# Nanobody edits against a Sphingobium acyl carrier protein

This site on a Sphingobium acyl carrier protein posed a mixed chemical problem. Its helices and loops presented greasy methionine, leucine and phenylalanine side chains alongside acidic groups and exposed backbone. A binder had to cover the nonpolar surface without stranding polar groups away from water or a partner.

Target sequence: MARGGDIGMADVAALFADVFGIPAETVESATSADDVGTWDSMGHLVLIQTIEERFRITLEMNEMFEIVDAGSALTVLQRHGASGHA

Starting nanobody, 125 residues: QVQLQESGGGLVQPGGSLRLSCAASGFIKDIILMGWFRQAPGKEREFVAASFRIGGRTNYADSVKGRFTISTDNAKNTVYLQMNSLNSGDTAVYYCAARIMIPRPGGRKSLANYWGQGTQVTVSS

In silico complex, binder last:
Amino acid sequence: MARGGDIGMADVAALFADVFGIPAETVESATSADDVGTWDSMGHLVLIQTIEERFRITLEMNEMFEIVDAGSALTVLQRHGASGHA
Amino acid sequence: QVQLQESGGGLVQPGGSLRLSCAASGFIKDIILMGWFRQAPGKEREFVAASFRIGGRTNYADSVKGRFTISTDNAKNTVYLQMNSLNSGDTAVYYCAARIMIPRPGGRKSLANYWGQGTQVTVSS
């Protein structure tokens, strides 16, 4: 059972570490493709697929455009998992 | 500088068809996804269809499923929207949108969204 509203930056940092091969402790809200060499076209696709698989959600295409850094990824995840946010 | 150039809009009778095109040009490192949004008079912009460059994953708004088909010509950095069985509810300005990786100094890169100027589709009865 997914924990609603408890998705935080630690979850995003773990996601980024797995997808991009960077240390989780280096991930900040502003961490973006500018900062992450492995965040290329394939990396973005893997990120999207991993989000959907790990969190058992289906992202809307608007949300795939919205995800530009770790902070926006967190916002999208919280929208799907957090009560009253969408 | 990245630019998205739409074409193919116009006036069509109900039940008719149109094919929209959008070509991306400029200093592009990679294209992640391209697609279409539309905005009818007095309404908010809404998603229509999009396609990922790699893997070919496509998504459609419920209102266009079965009638619209998105496709790509990756060699031309171009996305198409084949619009069949058009009705008055499809009247809108259609905007191309793309998520594009551009190169930056020092071997860095930047990932951003880009929008076209829009092309008018009018279905008149």
């Amino acid at each position: 059972m997914a924990r609603g509203g408890d998705i935080g930056m630690a979850d995003v940092a773990a996601l980024f570490a797995d997808v991009f091969g960077i240390p989780a402790e280096t991930v900040e809200s502003a961490t973006s493709a500018d900062d992450v060499g492995t965040w290329d076209s394939m990396g973005h696709l893997v990120l999207i697929q991993t989000i959907e698989e790990r969190f058992r959600i289906t992202l809307e295409m608007n949300e795939m455009f919205e995800i530009v850094d770790a902070g926006s990824a967190l916002t999208v995840l919280q929208r799907h998992g957090a009560s009253g946010h969408a | 500088q990245v630019q998205l150039q739409e074409s193919g809009g116009g006036l069509v009778q109900p039940g008719g068809s149109l094919r929209l095109s959008c070509a991306a040009s400029g200093f592009i490192k990679d294209i992640i996804l391209m697609g279409w949004f539309r905005q009818a008079p007095g309404k908010e912009r809404e998603f229509v269809a999009a396609s990922f460059r790699i893997g070919g994953r496509t998504n459609y708004a419920d209102s266009v499923k079965g009638r619209f088909t998105i496709s790509t010509d990756n060699a031309k950095n171009t996305v198409y929207l084949q619009m069949n069985s058009l009705n008055s509810g499809d009247t809108a300005v259609y905007y191309c949108a793309a998520r594009i990786m551009i190169p930056r100094p020092g071997g860095r890169k930047s990932l951003a969204n880009y929008w076209g100027q829009g092309t008018q589709v009018t279905v008149s009865s």

Numbering is sequential along each chain and follows no antibody scheme. All structures and binding outcomes here were computed, and none was measured. Each design was built on the best design so far and compared with it. Edits always refer to binder residues.

## N59→Q, I102→E and K109→Q

In CDR2, N59 lay against target M61. In CDR3, I102 had no steady contact, while K109 hydrogen-bonded to the backbone of target A33, V36, G37 and W39. The predicted outcome was a gain of affinity, and all three edits were carried forward.

Q59 stayed against target M61 and added hydrogen bonds to the backbone of L59 and M61. Q109 still bonded to target G37 and W39 and formed a backbone-to-backbone bond with D34, while E102 found no partner. Glutamine's amide plausibly suited the exposed backbone, but no single edit could be credited.

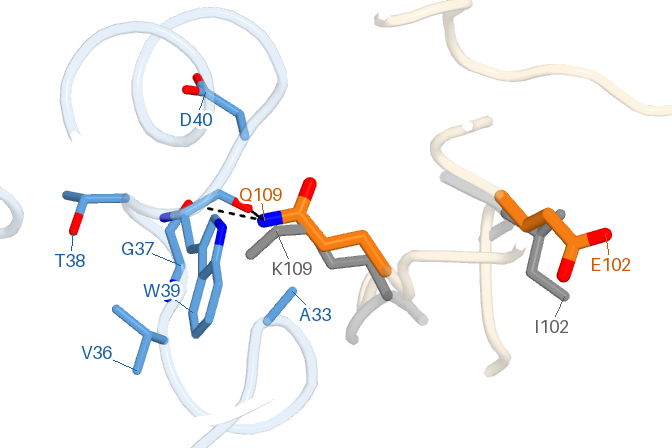
K109→Q and I102→E with target A33 and V36 through D40, showing old side chains in gray, new ones in orange and target residues in blue. These views use one predicted model apiece and draw its polar contacts as dashes; a bond that most other predictions lack is treated as absent in the text.

## S110→N

S110 in CDR3 only grazed target A33. The computed verdict was neutral, and the edit was set aside. N110 made no steady contact, and binder L111 lost its packing on target A33. The amide apparently had no partner in this setting.

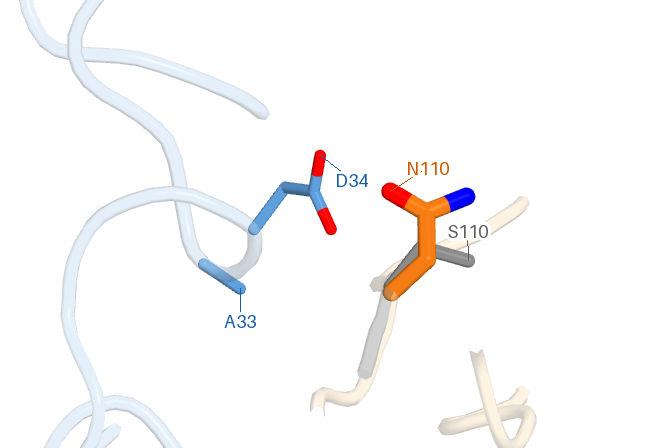
S110→N beside target A33 and D34.

## F52→I

F52 in CDR2 rested on target L45, M61 and M64. The edit left predicted affinity about the same and was not kept. I52 held both methionines but lost L45, while binder R57 gained contact with target M61. An aromatic ring seemed dispensable here.

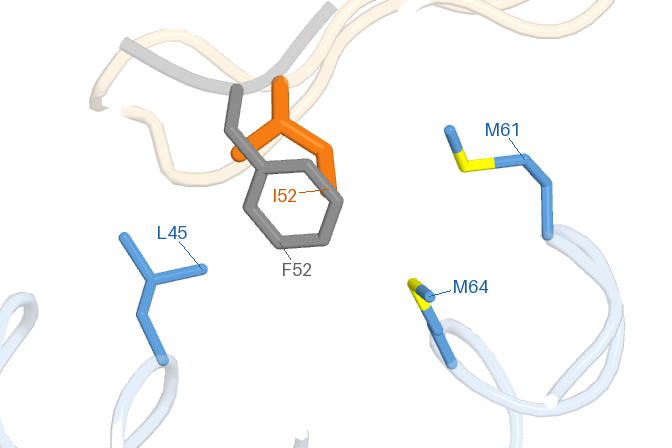
F52→I with target L45, M61 and M64.

## R99→W

R99 in CDR3 hydrogen-bonded to target H44 and the backbone of F65 and I67, and also leaned on F65. The modelled interaction was far weaker than that of the best design so far. No reliable pose emerged, leaving no new contacts to inspect. A broad, rigid indole may not have fitted where a flexible chain had.

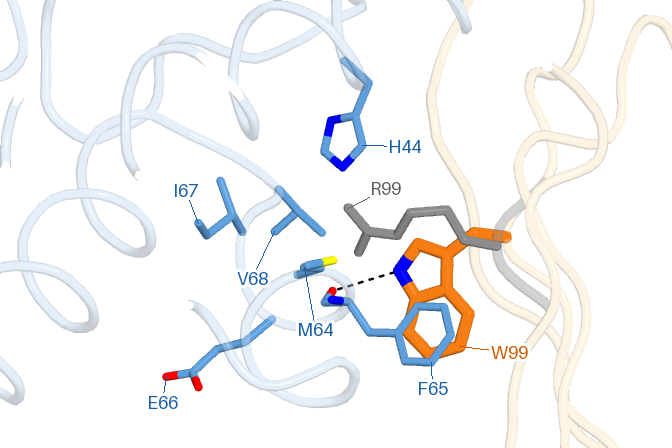
R99→W with target H44 and M64 through V68.

## I54→R, A97→L and R104→E

I54 in CDR2 touched target M42 and L45. In CDR3, A97 sat against target F65 and R104 formed a salt bridge with target D34. Predicted affinity fell, and the binder could not be placed with confidence. Charge against a greasy patch, crowding at F65 and repulsion from D34 were all possible causes.

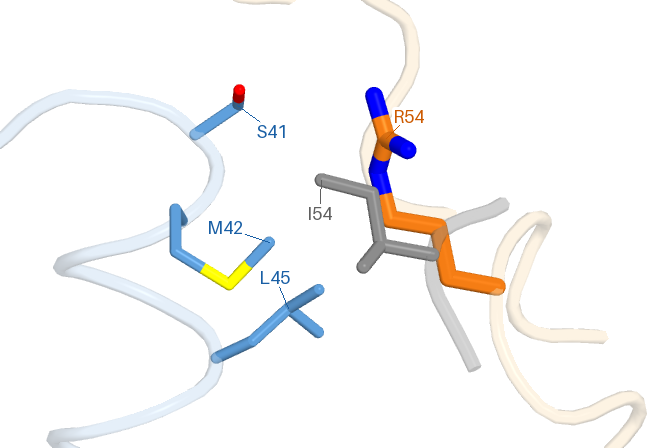
I54→R with target S41, M42 and L45.

## L33→G, I54→V and S110→G

L33 in CDR1 covered target M61 and F65, I54 met target M42 and L45, and S110 brushed target A33. The computed verdict was a loss, with no dependable pose. Trimming two nonpolar side chains probably reduced coverage, and the glycines may have loosened the loops, but these effects could not be separated.

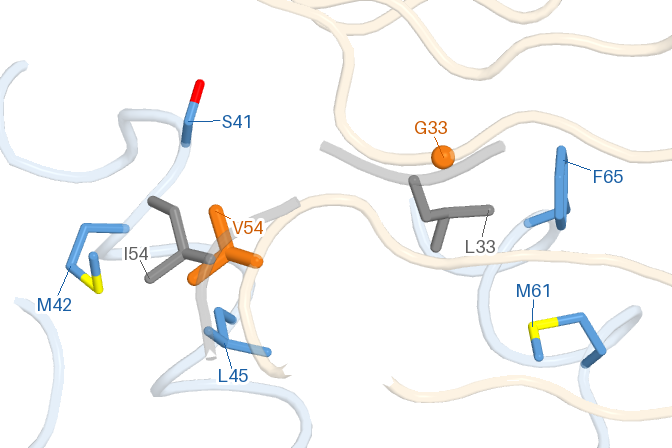
I54→V and L33→G with target S41, M42, L45, M61 and F65.

## D30→T

D30 in CDR1 lay against target S41 and hydrogen-bonded to it. This edit alone sharply decreased predicted affinity, and the complex had no trustworthy arrangement. Threonine can also hydrogen-bond, so the result suggested that aspartate's charge or geometry mattered.

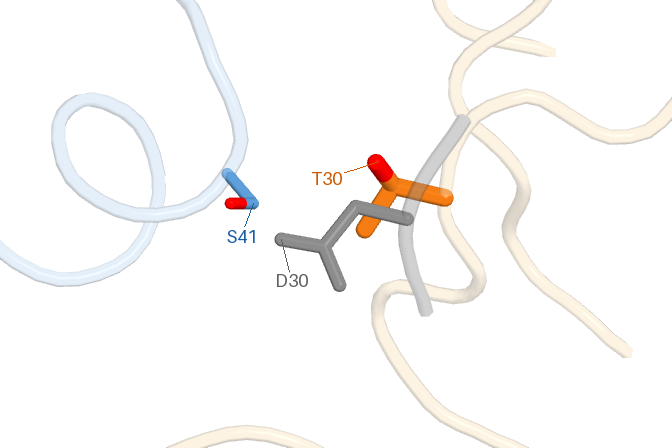
D30→T beside target S41.

## D30→L, I32→L and N113→L

D30 bonded to target S41, and its neighbor I32 touched target S41 and H44. N113 in CDR3 rested on target F65 and bonded to its backbone. The interaction was predicted to lose much of its strength, and the pose was unresolved. Leucine side chains cannot hydrogen-bond, and losing D30 might have been enough, so little could be concluded about the other two edits.

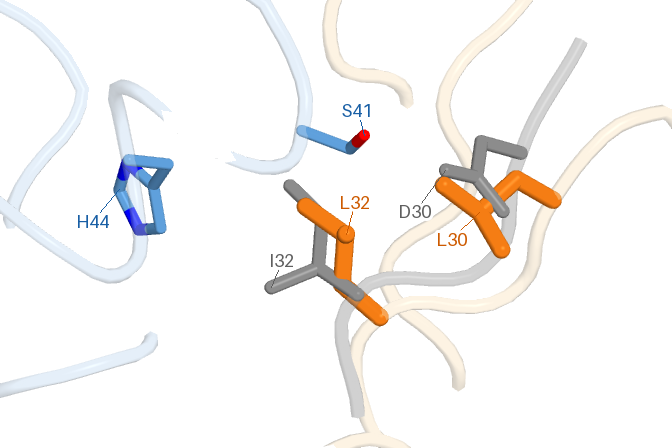
I32→L and D30→L with target S41 and H44.

## R99→L

R99 still bonded to target H44 and the backbone of F65 and I67. The predicted outcome was a gain of affinity, and L99 was carried forward.

Leucine gave up those bonds and simply packed against target H44. Binder M101 and Q109 gained contact with target A33, and binder L111 with target V68, although binder R57 lost its salt bridge to target E52. Arginine's bonds may not have repaid the cost of removing its charge from water. A compact nonpolar group would avoid that cost without tryptophan's bulk.

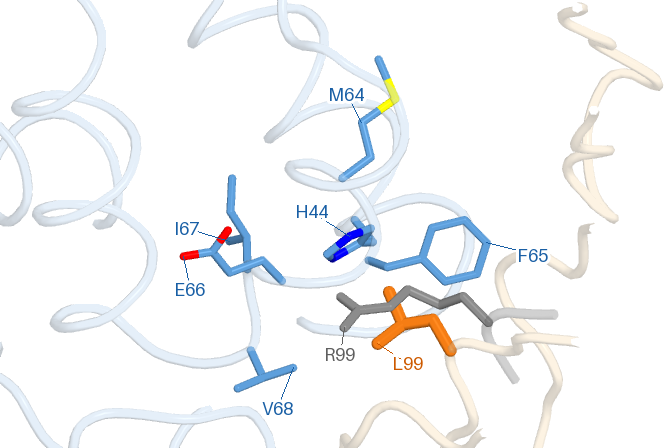
R99→L with target H44 and M64 through V68.

## S110→N

With L99 in place, S110 had no steady target contact. The computed verdict was a gain, and N110 was kept.

This time asparagine hydrogen-bonded to target S32 and the backbone of A33 and D34, and packed on D34. The salt bridge from binder R57 to target E52 also returned. Because the same edit had been neutral with R99, L99 had probably shifted CDR3 enough to bring these partners within reach.

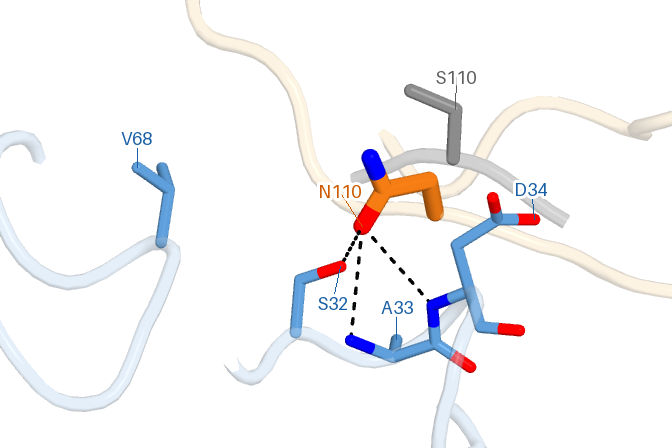
S110→N with target S32, A33, D34 and V68.

## L99→Y and L111→Y

L99 now only skimmed target H44, M64, F65, I67 and V68, while L111 packed against target W39, H44 and V68. Together the edits greatly decreased predicted affinity.

Y99 pressed on target H44, F65 and V68, and Y111 lay against target A33 and D40 instead. The salt bridge from binder R104 to target D34 disappeared, as did binder I54's contact with target L45. The rings may have displaced their surroundings, echoing the tryptophan result, though neither tyrosine was tested alone.

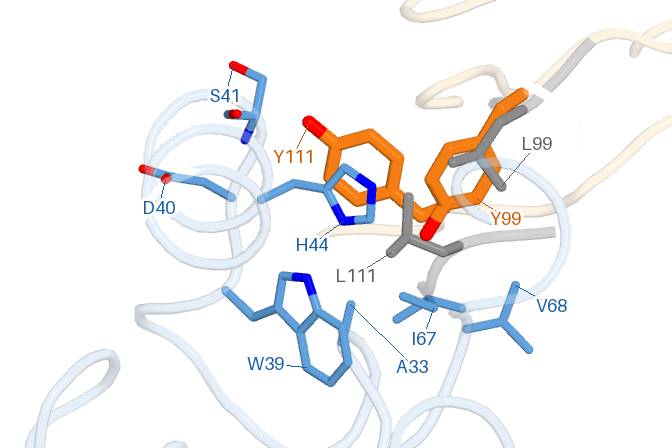
L111→Y and L99→Y with target A33, W39, D40, S41, H44, I67 and V68.

## G35→D, I54→T and R104→S

Binder G35 was in faint contact with target F65, I54 lay on target L45, and R104 paired with target D34. The modelled interaction was far weaker than that of the best design so far.

D35 grazed target M61 and F65, T54 touched target M42 and L45, and S104 hardly reached target D34. Binder F37 and A50 both lost target F65. A carboxylate beside the nonpolar patch and the missing salt bridge were both plausible causes.

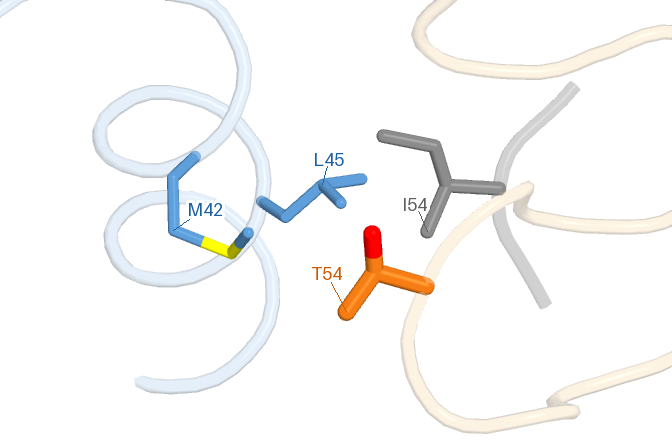
I54→T with target M42 and L45.

## I54→E, R104→G and Q109→P

I54 touched target L45, and R104 formed its salt bridge to target D34. Q109 bonded to the backbone of target D34 and W39 and lay against D40. The predicted outcome was a large loss of affinity.

E54 met target S41 and M42 instead, and G104 had no steady contact. P109 packed on target A33 and D34, keeping the backbone bond to D34 but losing that to W39. Each edit removed an interaction, so the cost may have been shared.

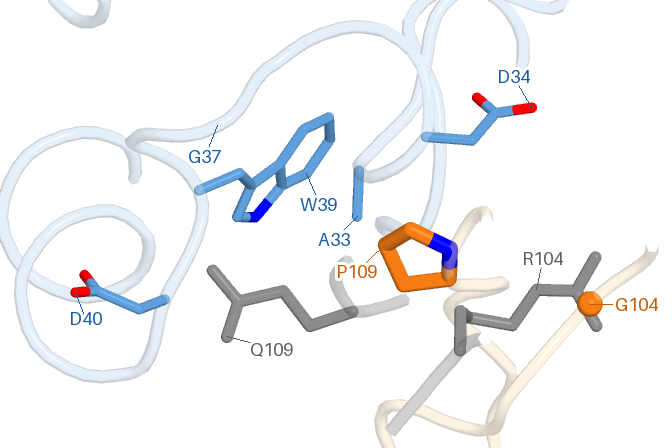
Q109→P and R104→G with target A33, D34, G37, W39 and D40.

## L33→R

Binder L33 sat against target M64 and F65. The computed verdict was a heavy loss, and no convincing pose was found. Arginine probably forced a long, charged group onto a nonpolar surface. Together with the earlier design containing G33, this suggested a need for hydrophobic coverage here.

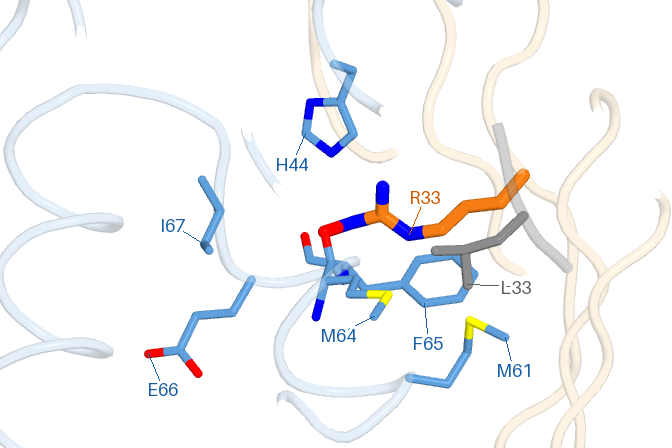
L33→R with target H44, M61 and M64 through I67.

## M34→L

Binder M34 in CDR1 made only glancing contact with target F65. The edit did not appreciably alter predicted affinity and was not retained. L34 stayed just as peripheral, as might be expected for a conservative swap with little role at the interface.

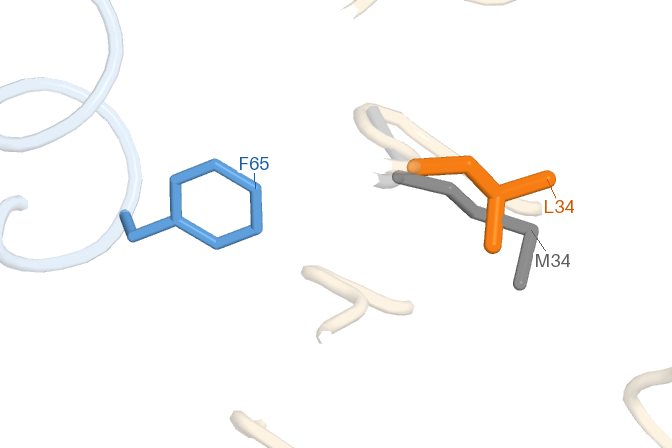
M34→L near target F65.

## F52→G and A112→K

F52 covered target L45, M61 and M64, while A112 in CDR3 had no steady contact. The modelled interaction gained strength over the best design so far, and both edits were carried forward.

G52 only brushed target M61, and K112 found no steady partner. Binder R57 gained packing on target M64 and binder N113 on target F65, though N110 and N113 lost hydrogen bonds to the target backbone. Removing the ring may have made room for R57, or lysine may have complemented the acidic target from a distance. The contacts did not settle which edit helped.

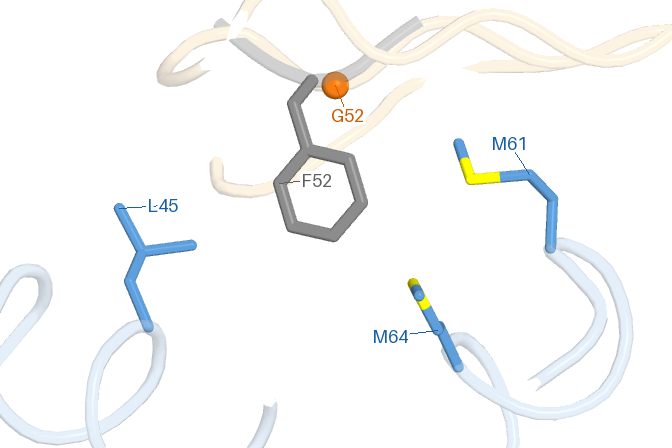
F52→G with target L45, M61 and M64.

## G35→D and R57→P

G35 lightly touched target F65. R57 in CDR2 formed a salt bridge with target E52 and lay across M61 and M64. Predicted affinity dropped steeply.

D35 pressed against target F65, while P57 retained only target M61. Binder F47 lost target M61, and binder A50 lost target F65. Burying an acid, breaking the salt bridge or constraining the loop could each have contributed.

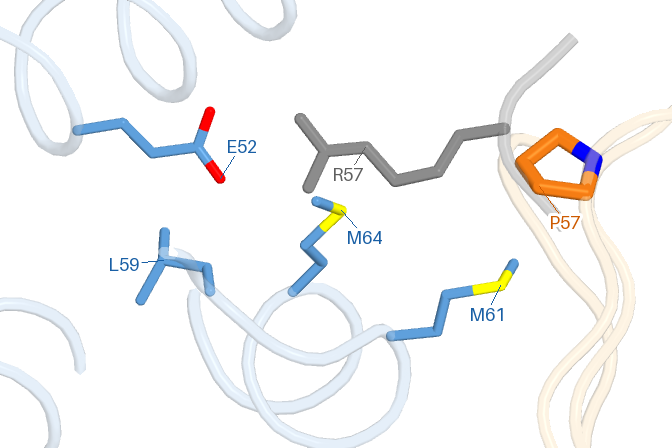
R57→P with target E52, L59, M61 and M64.

## K29→L

K29 in CDR1 had no steady target contact. The computed verdict was neutral, and lysine was retained. L29 also stayed clear of the target, which probably explained why its chemistry mattered little.

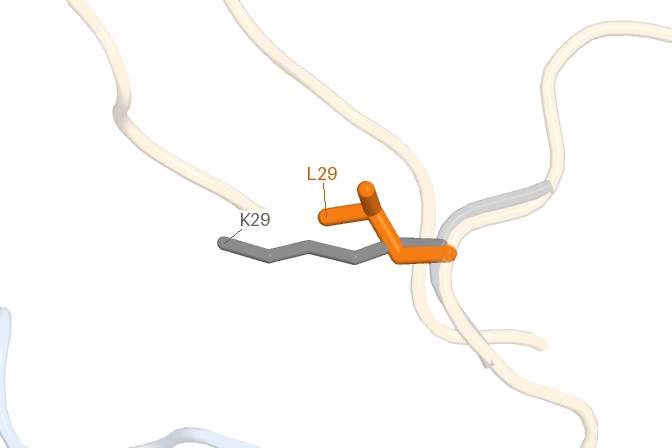
K29→L, with no target residue close enough to draw.

## The best design overall

The best design combined F52→G, N59→Q, R99→L, I102→E, K109→Q, S110→N and A112→K. It was predicted to bind far better than the starting nanobody, with a confidently modelled interface.

Final sequence: QVQLQESGGGLVQPGGSLRLSCAASGFIKDIILMGWFRQAPGKEREFVAASGRIGGRTQYADSVKGRFTISTDNAKNTVYLQMNSLNSGDTAVYYCAALIMEPRPGGRQNLKNYWGQGTQVTVSS

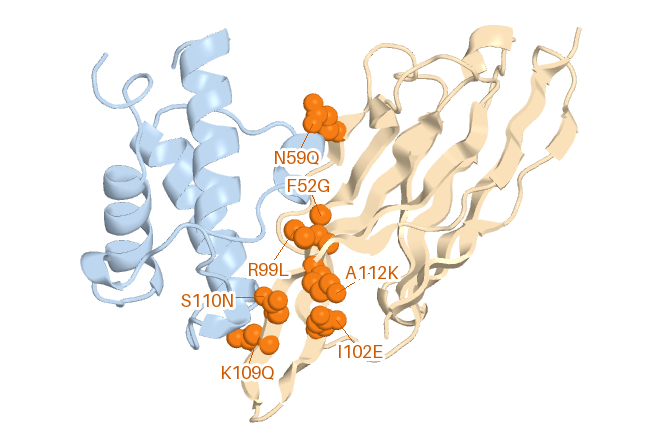
The whole final complex, with the target in pale blue, the binder in pale orange and side chains that differ from the start as orange spheres.

## What the target wanted from a binder

The predictions favored nonpolar coverage of target M61, M64 and F65, supplied by binder L33, F37, F47, A50 and A97. Binder I54 covered target L45, and binder L111 met target H44 and V68. Leucine was preferred to arginine or tryptophan at binder position 99, while position 52 needed no ring.

Around this patch, the predictions favored specific polar partners. Binder D30 bonded to target S41, binder R57 paired with target E52, and binder R104 and R108 paired with target D34. Binder Q59 and Q109 bonded to exposed target backbone, while N110 helped only once L99 was present.

The clearest edits to avoid, each predicted to be very costly alone, were D30→T, L33→R and R99→W. Designs that introduced D35 or replaced I54, R57 or R104 also fared worse, but always carried other edits. Overall, the predictions favored modest nonpolar side chains on the greasy surface, with charges kept where they had a partner or access to water.